# A nanobody against a 4'-phosphopantetheinyl transferase domain

One phenylalanine, on a strand of the target, meets all three binding loops (CDRs) of the starting nanobody. The target is a 4'-phosphopantetheinyl transferase N-terminal domain-containing protein from Pseudomonadota.

Target sequence: MQKKSSSSYHAEQVLATMLPSPPFYFEICDTPKDQRALHKSELSLITGASIKRQQDFCTGRFCAHQVLEKMGYKDIPLLADQYGAPLWPSGITGSISHSGGKAAAVAVQKKTFAH

Starting nanobody: EVQLQASGGGLVQAGGSLRLSCAASGRTSDIIVMAWFRQAPGKEREFVTAILILFGLKSYTDSVKGRFTISRDNAKNTVYLEMNSLKPEDTAVYYCATLVSPSRGSQTDEKDYDYWGQGTQVTVSS

Co-folded model of the target and the binder:
Amino acid sequence: MQKKSSSSYHAEQVLATMLPSPPFYFEICDTPKDQRALHKSELSLITGASIKRQQDFCTGRFCAHQVLEKMGYKDIPLLADQYGAPLWPSGITGSISHSGGKAAAVAVQKKTFAH
Amino acid sequence: EVQLQASGGGLVQAGGSLRLSCAASGRTSDIIVMAWFRQAPGKEREFVTAILILFGLKSYTDSVKGRFTISRDNAKNTVYLEMNSLKPEDTAVYYCATLVSPSRGSQTDEKDYDYWGQGTQVTVSS
Repeated sequence: MQKKSSSSYHAEQVLATMLPSPPFYFEICDTPKDQRALHKSELSLITGASIKRQQDFCTGRFCAHQVLEKMGYKDIPLLADQYGAPLWPSGITGSISHSGGKAAAVAVQKKTFAH
Repeated sequence: EVQLQASGGGLVQAGGSLRLSCAASGRTSDIIVMAWFRQAPGKEREFVTAILILFGLKSYTDSVKGRFTISRDNAKNTVYLEMNSLKPEDTAVYYCATLVSPSRGSQTDEKDYDYWGQGTQVTVSS
């Protein structure tokens, strides 16, 4: 059994602890993207990357931007931490995954005092 | 373009268990979310549980959390609902549903689901 990506484990953990279960927002992207799908401040994240990695990154970020737009967040760059994990806006947790030539993103609003 | 067939309902005493199945056919590669809803007599249809296929993320309505488990067999395009510690309040017609297109994203809103199976009756006697 293959492991899920580290990003999907985080979203799954958050959903498991929230009561009531909040809606999740998601998007599936099955058309490869290039740097035209990125916000300007995201471009440095693919500097020097292989063509394959650039396509995966751009497709994933396009998908994540669509999810954020569904949640009311337009034109928000999605940068990365020192481990490469997306830095979601405050109060949001999410995940980006690649499988079978597709990218997918999911996010939830974790606000309203889940702790 | 997706057909769903729910089965496994029946009559069971309180505290008992049942396993529901939902078999999908047609354009099953388009399925994004598979869910179970239920409708008790005289009540509106309500969300029970869902699984987001690609991420394997599961959510449950509070009244079934810890008692019900959704799972999926990808090889058979089938989703299961394991129902344990059943209560008379669980008596309902259970429906499976799929979402095949992204929408304004609540897995709990029946209006967001594209395809529905025929229901299967679950009756829990005291």

The structures here are computed, so every effect on binding is a prediction, not a measurement. Numbering is sequential along each chain, and residues are the nanobody's unless marked as the target's. Each mutant is built from and compared with the reference, the best design so far.

## CDR2 and CDR3 over the strands

L52 and L99 both touch that phenylalanine, target F26. What do L52M, F55Y and L99V do together?

Result: The mutant is predicted to bind more weakly. In the reference, L52 also meets target F24 and V106, while F55 lies across target S95, S97 and A104 to V106. The mutant cannot be placed reliably, so its contacts cannot show which mutation is responsible.

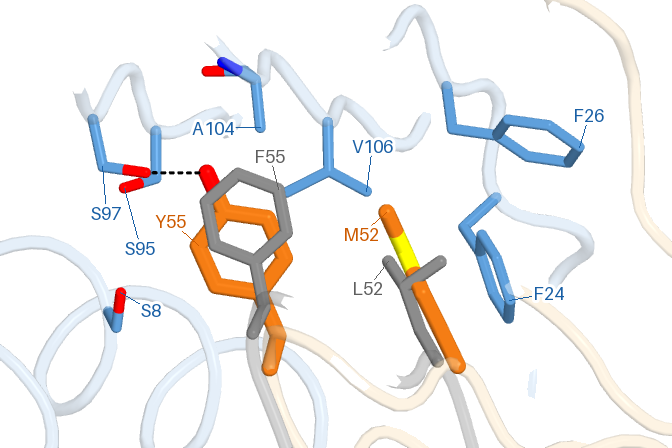
F55Y and L52M near target F24, F26, S95 and V106, with old side chains gray, new ones orange and target residues blue. Each close-up shows one of several predicted models, with close polar atoms joined by dashes; the text follows the consensus of the predictions, so the two can differ.

G105 in CDR3 has no side chain. What happens with G105M?

Result: This is a poorer predicted binder. Glycine only grazes target F24 and Y25. Methionine adds a flexible, nonpolar chain, but no dependable arrangement of the complex emerges to explain the loss.

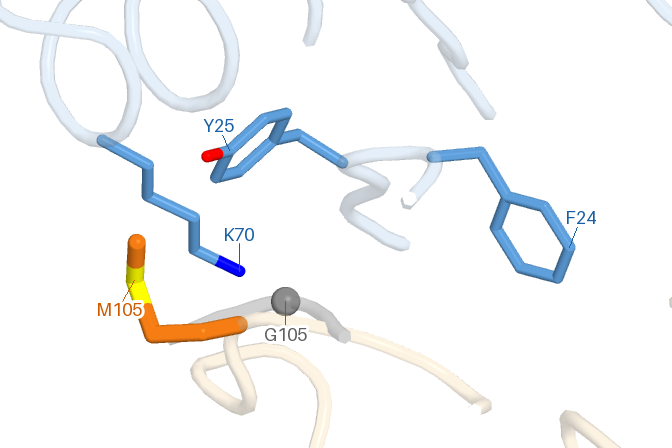
G105M laid onto the earlier design's pose, beside target F24, Y25 and K70.

How does G105F fare?

Result: It is predicted to bind more tightly and becomes the reference. F105 rests against target F24 and F26, and its backbone hydrogen-bonds to that of target F24. The nanobody shifts: F47 reaches target L19 and L54 reaches target I28, while L52 leaves both target phenylalanines. Since methionine does not help, a flat aromatic ring seems to matter more than bulk alone.

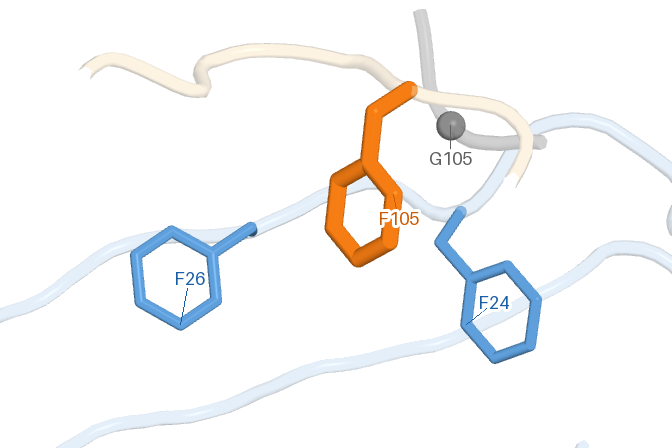
G105F with target F24 and F26, the old binder laid onto the new pose.

## Around target F24 and F26

What follows from combining I32Y in CDR1 with S103G and F105W?

Result: The combination is predicted to boost binding greatly, and all three mutations carry forward. The pose shifts, and Y32 touches target F26 and I28, where I32 in the reference reaches only the former. G103 keeps a backbone hydrogen bond with target F26 but gives up serine's bond to target K70. W105 retains the contacts of F105. Broader rings may cover this nonpolar strand better, though no single mutation can be credited here.

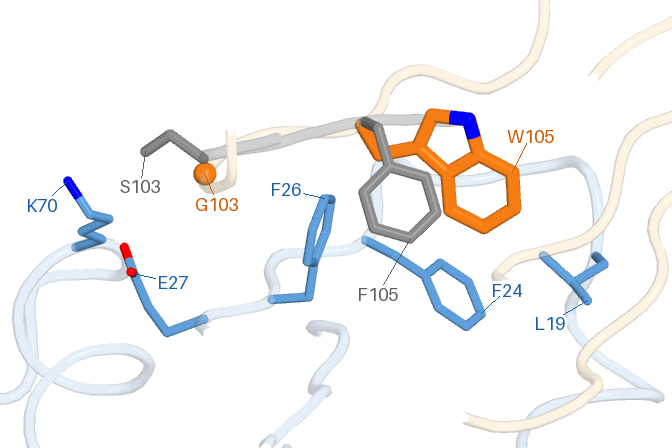
F105W and S103G among target L19, F24, F26, E27 and K70.

What is the effect of W105V with Q107N?

Result: The pair is predicted to diminish binding. V105 keeps tryptophan's partners and backbone bond, but offers less surface. Q107 lies against target L19 and P20 and hydrogen-bonds to the backbone of target P20 and P22; the shorter N107 touches target F24 instead. Either change could explain the decline.

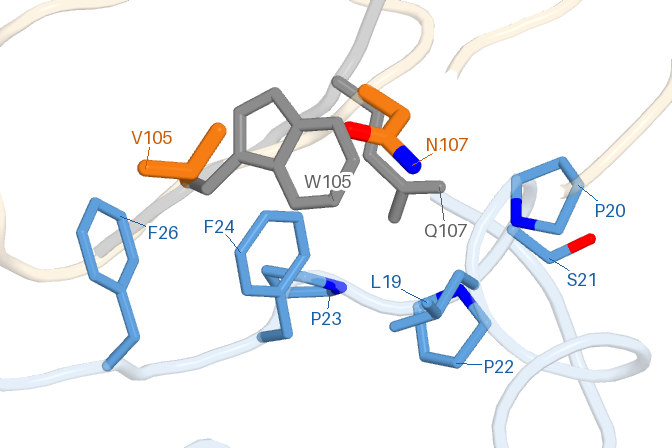
Q107N and W105V beside target L19 to F24 and F26.

How do L99R, R104L and T108S affect the design?

Result: The mutant is predicted to bind far more weakly. R99 loses leucine's contact with target F26, and S108 loses a faint one with target P20. L104 still meets target P23 and Y25, as arginine does. The pose shifts, and CDR2 sheds contacts with target I28 and V106. Placing a charge near target F26 is a plausible cause, but it is not tested alone.

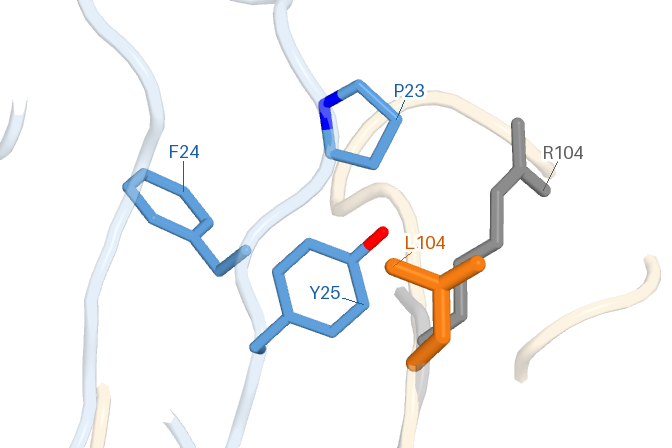
R104L next to target P23, F24 and Y25.

## The CDR2 patch and the CDR3 backbone

F55I and L57I keep both positions hydrophobic. What is the outcome?

Result: They give a much poorer predicted binder. I55 still touches target A104 to V106, but loses target E12, S95 and S97 and a backbone hydrogen bond to target K4. L57 sits against target V106 and the helix bearing target E12, L15 and A16, whereas I57 merely brushes target S95 and V106. Shape and reach apparently count as well as hydrophobicity.

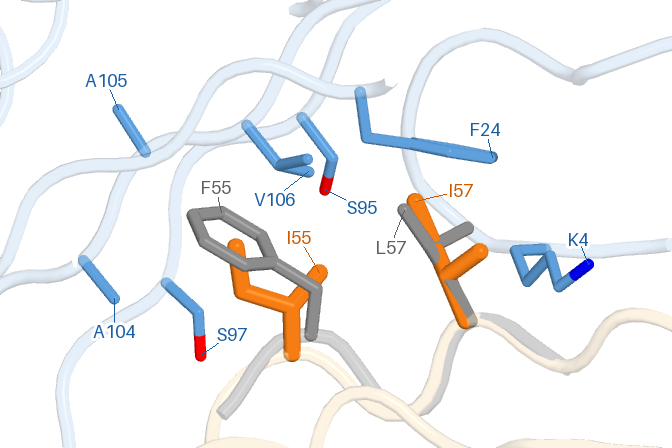
F55I and L57I near target K4, S95, S97 and V106, the old binder laid onto the new pose.

What does G103P do?

Result: It is predicted to diminish binding sharply. G103 pairs its backbone with that of target F26. Proline lacks an amide hydrogen and restricts backbone angles, either of which could disrupt the pairing, although the mutant's placement is too uncertain to confirm this.

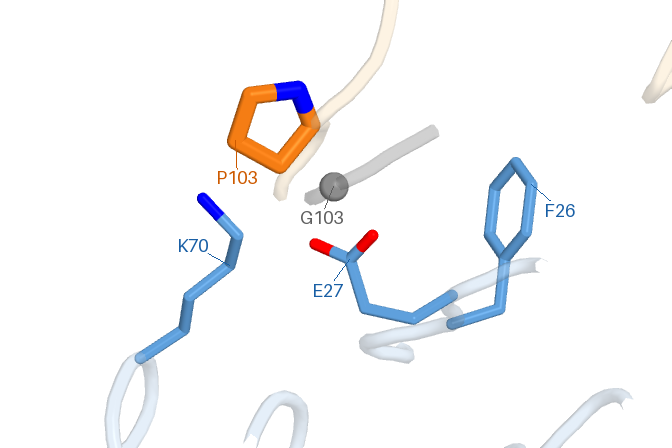
G103P laid onto the earlier design's pose, with target F26, E27 and K70.

L57V, L99M and Q107N each preserve side-chain character. How do they fare together?

Result: This mutant is predicted to bind much more weakly. Of leucine's partners, V57 keeps only target L15. N107 just skims target P20 and P22, without glutamine's hydrogen bonds. M99 maintains the contact with target F26, so the two shortened side chains are the likelier causes.

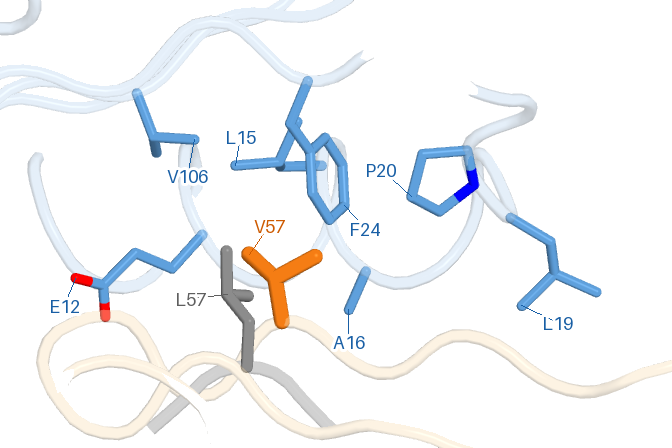
L57V with target E12, L15, A16 and V106.

## S101 and its CDR3 neighbours

What comes of S101R with S106Y?

Result: A far poorer predicted binder emerges. R101 loses serine's light touch on target F26. Y106 settles against target P23, which S106 only grazes, but the pose shifts and R104 loses that same partner, while L54 loses target I28. The added bulk may displace existing contacts.

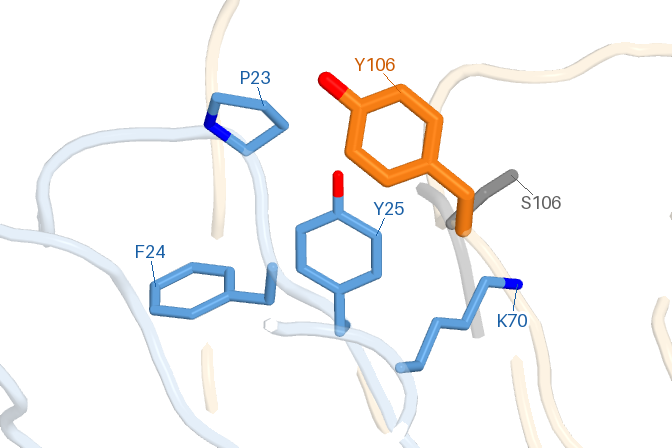
S106Y near target P23, F24 and Y25, the old binder laid onto the new pose.

What about L57Q, S101V and P102V?

Result: Together they are predicted to diminish binding greatly. The reference sets L57 against the target helix and P102 against target F26 and E27, with S101 at the fringe. The mutant has no trustworthy pose, so added polarity at 57 and lost rigidity at 102 remain only possible explanations.

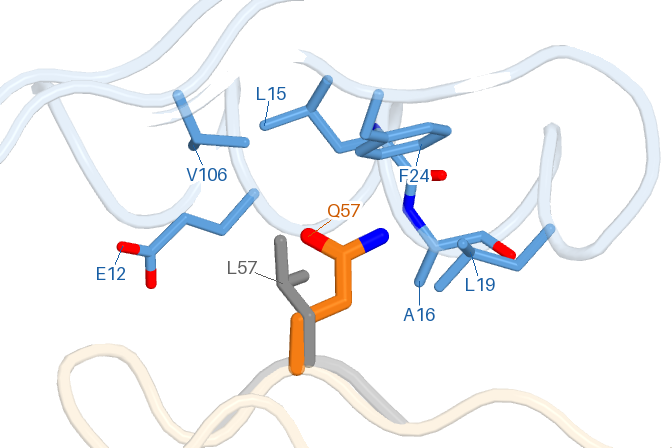
L57Q laid onto the earlier design's pose, near target E12, L15, A16 and V106.

How does S101N behave on its own?

Result: The mutant is predicted to bind far more weakly. Both serine and asparagine make only marginal contact with target F26, so local contacts do not explain this. The pose shifts, with L52, L54 and L57 trading partners, which suggests an indirect effect through loop shape.

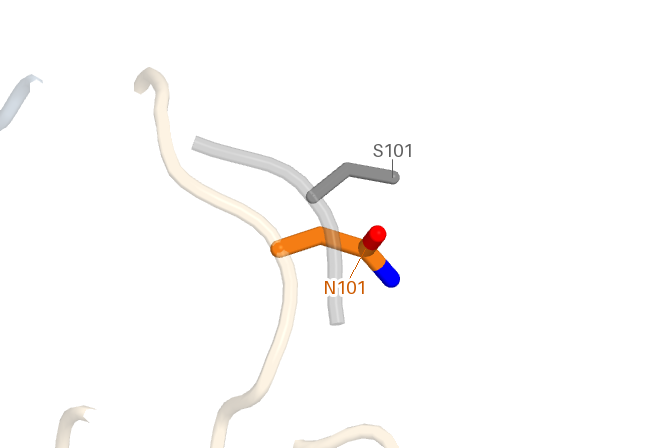
S101N, with no target residue close enough to be drawn.

## The CDR2 tip and CDR3 along the target loop

What happens when L54I is paired with V100T?

Result: This is a better predicted binder and the new reference. L54 touches target I28, whereas I54 touches target A104; elsewhere, L57 loses target E12. Neither valine nor threonine at 100 makes lasting contact with the target. Isoleucine may fit better, or threonine may influence CDR3, but the contacts do not settle which.

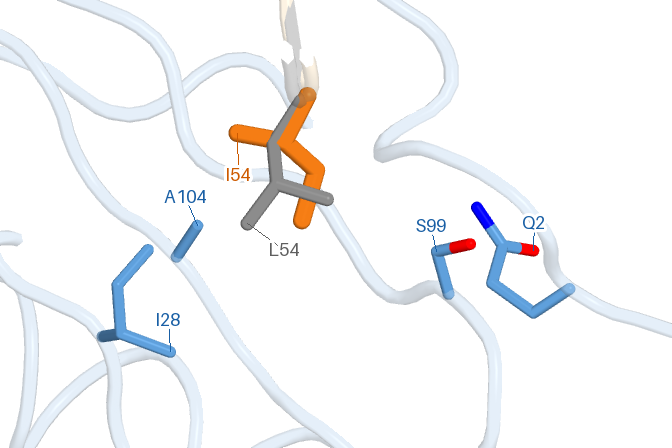
L54I among target Q2, I28, S99 and A104.

What is the effect of Q107G?

Result: It is predicted to diminish binding markedly. Glycine loses the contacts with target L19 and P20 and the hydrogen bonds to the backbone of target P20 and P22. This single mutation supports a role for glutamine in anchoring the target loop, consistent with both Q107N mutants.

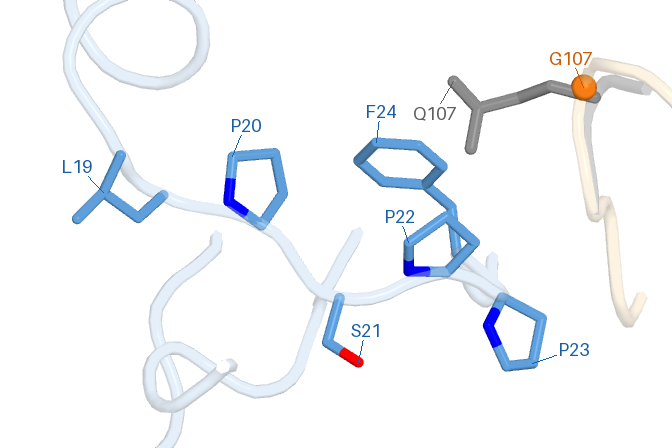
Q107G beside target L19 to F24.

W105F restores an earlier side chain. How does it compare now?

Result: The mutant is a much poorer predicted binder. In this reference, W105 reaches target L19 as well as target F24 and F26. F105 keeps the phenylalanines and the backbone bond but misses target L19, which Q107 also loses. Tryptophan's larger ring system probably bridges strand and loop better.

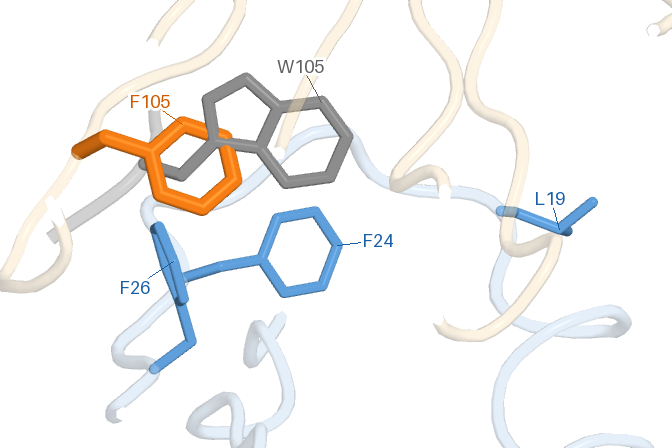
W105F with target L19, F24 and F26.

What do S106G and Q107G do together?

Result: The design is predicted to bind much more weakly. Position 106 stays peripheral, still brushing target P23, while G107 again lets go of the target loop. Q107G alone causes a large loss, so little can be concluded about S106G.

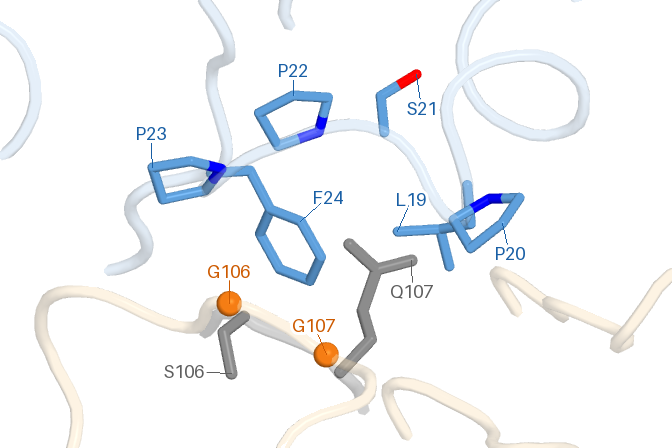
Q107G and S106G beside target L19 to F24.

## The whole interface

The best design carries I32Y, L54I, V100T, S103G and G105W. It is predicted to bind far more tightly than the start, and its interface is modelled with moderate confidence.

Final nanobody: EVQLQASGGGLVQAGGSLRLSCAASGRTSDIYVMAWFRQAPGKEREFVTAILIIFGLKSYTDSVKGRFTISRDNAKNTVYLEMNSLKPEDTAVYYCATLTSPGRWSQTDEKDYDYWGQGTQVTVSS

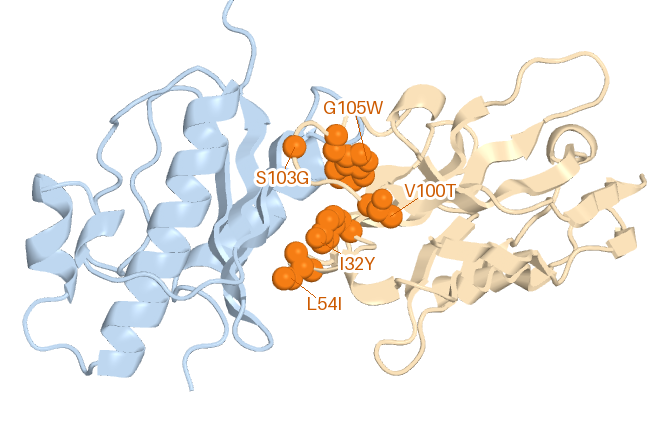
The final complex, with the target pale blue, the binder pale orange and side chains that differ from the start as orange spheres.

The predictions favor aromatic and nonpolar cover over target F24, F26 and I28. Tryptophan is preferred at 105, accompanied by Y32, L52, L99 and P102, while the backbones of G103 and W105 pair with the target strand. At 107 they favor glutamine, long enough to hydrogen-bond to the target loop. In CDR2 they favor I54 and aromatic F55 over the neighbouring strands and L57 against the helix, although these positions are tested only in combinations.

The predictions argue against proline at 103, smaller side chains at 105 or 107, and replacing S101 with something larger, despite its scant contact. Less certainly, they also disfavor a charge at 99 and beta-branched residues at 55 or 57.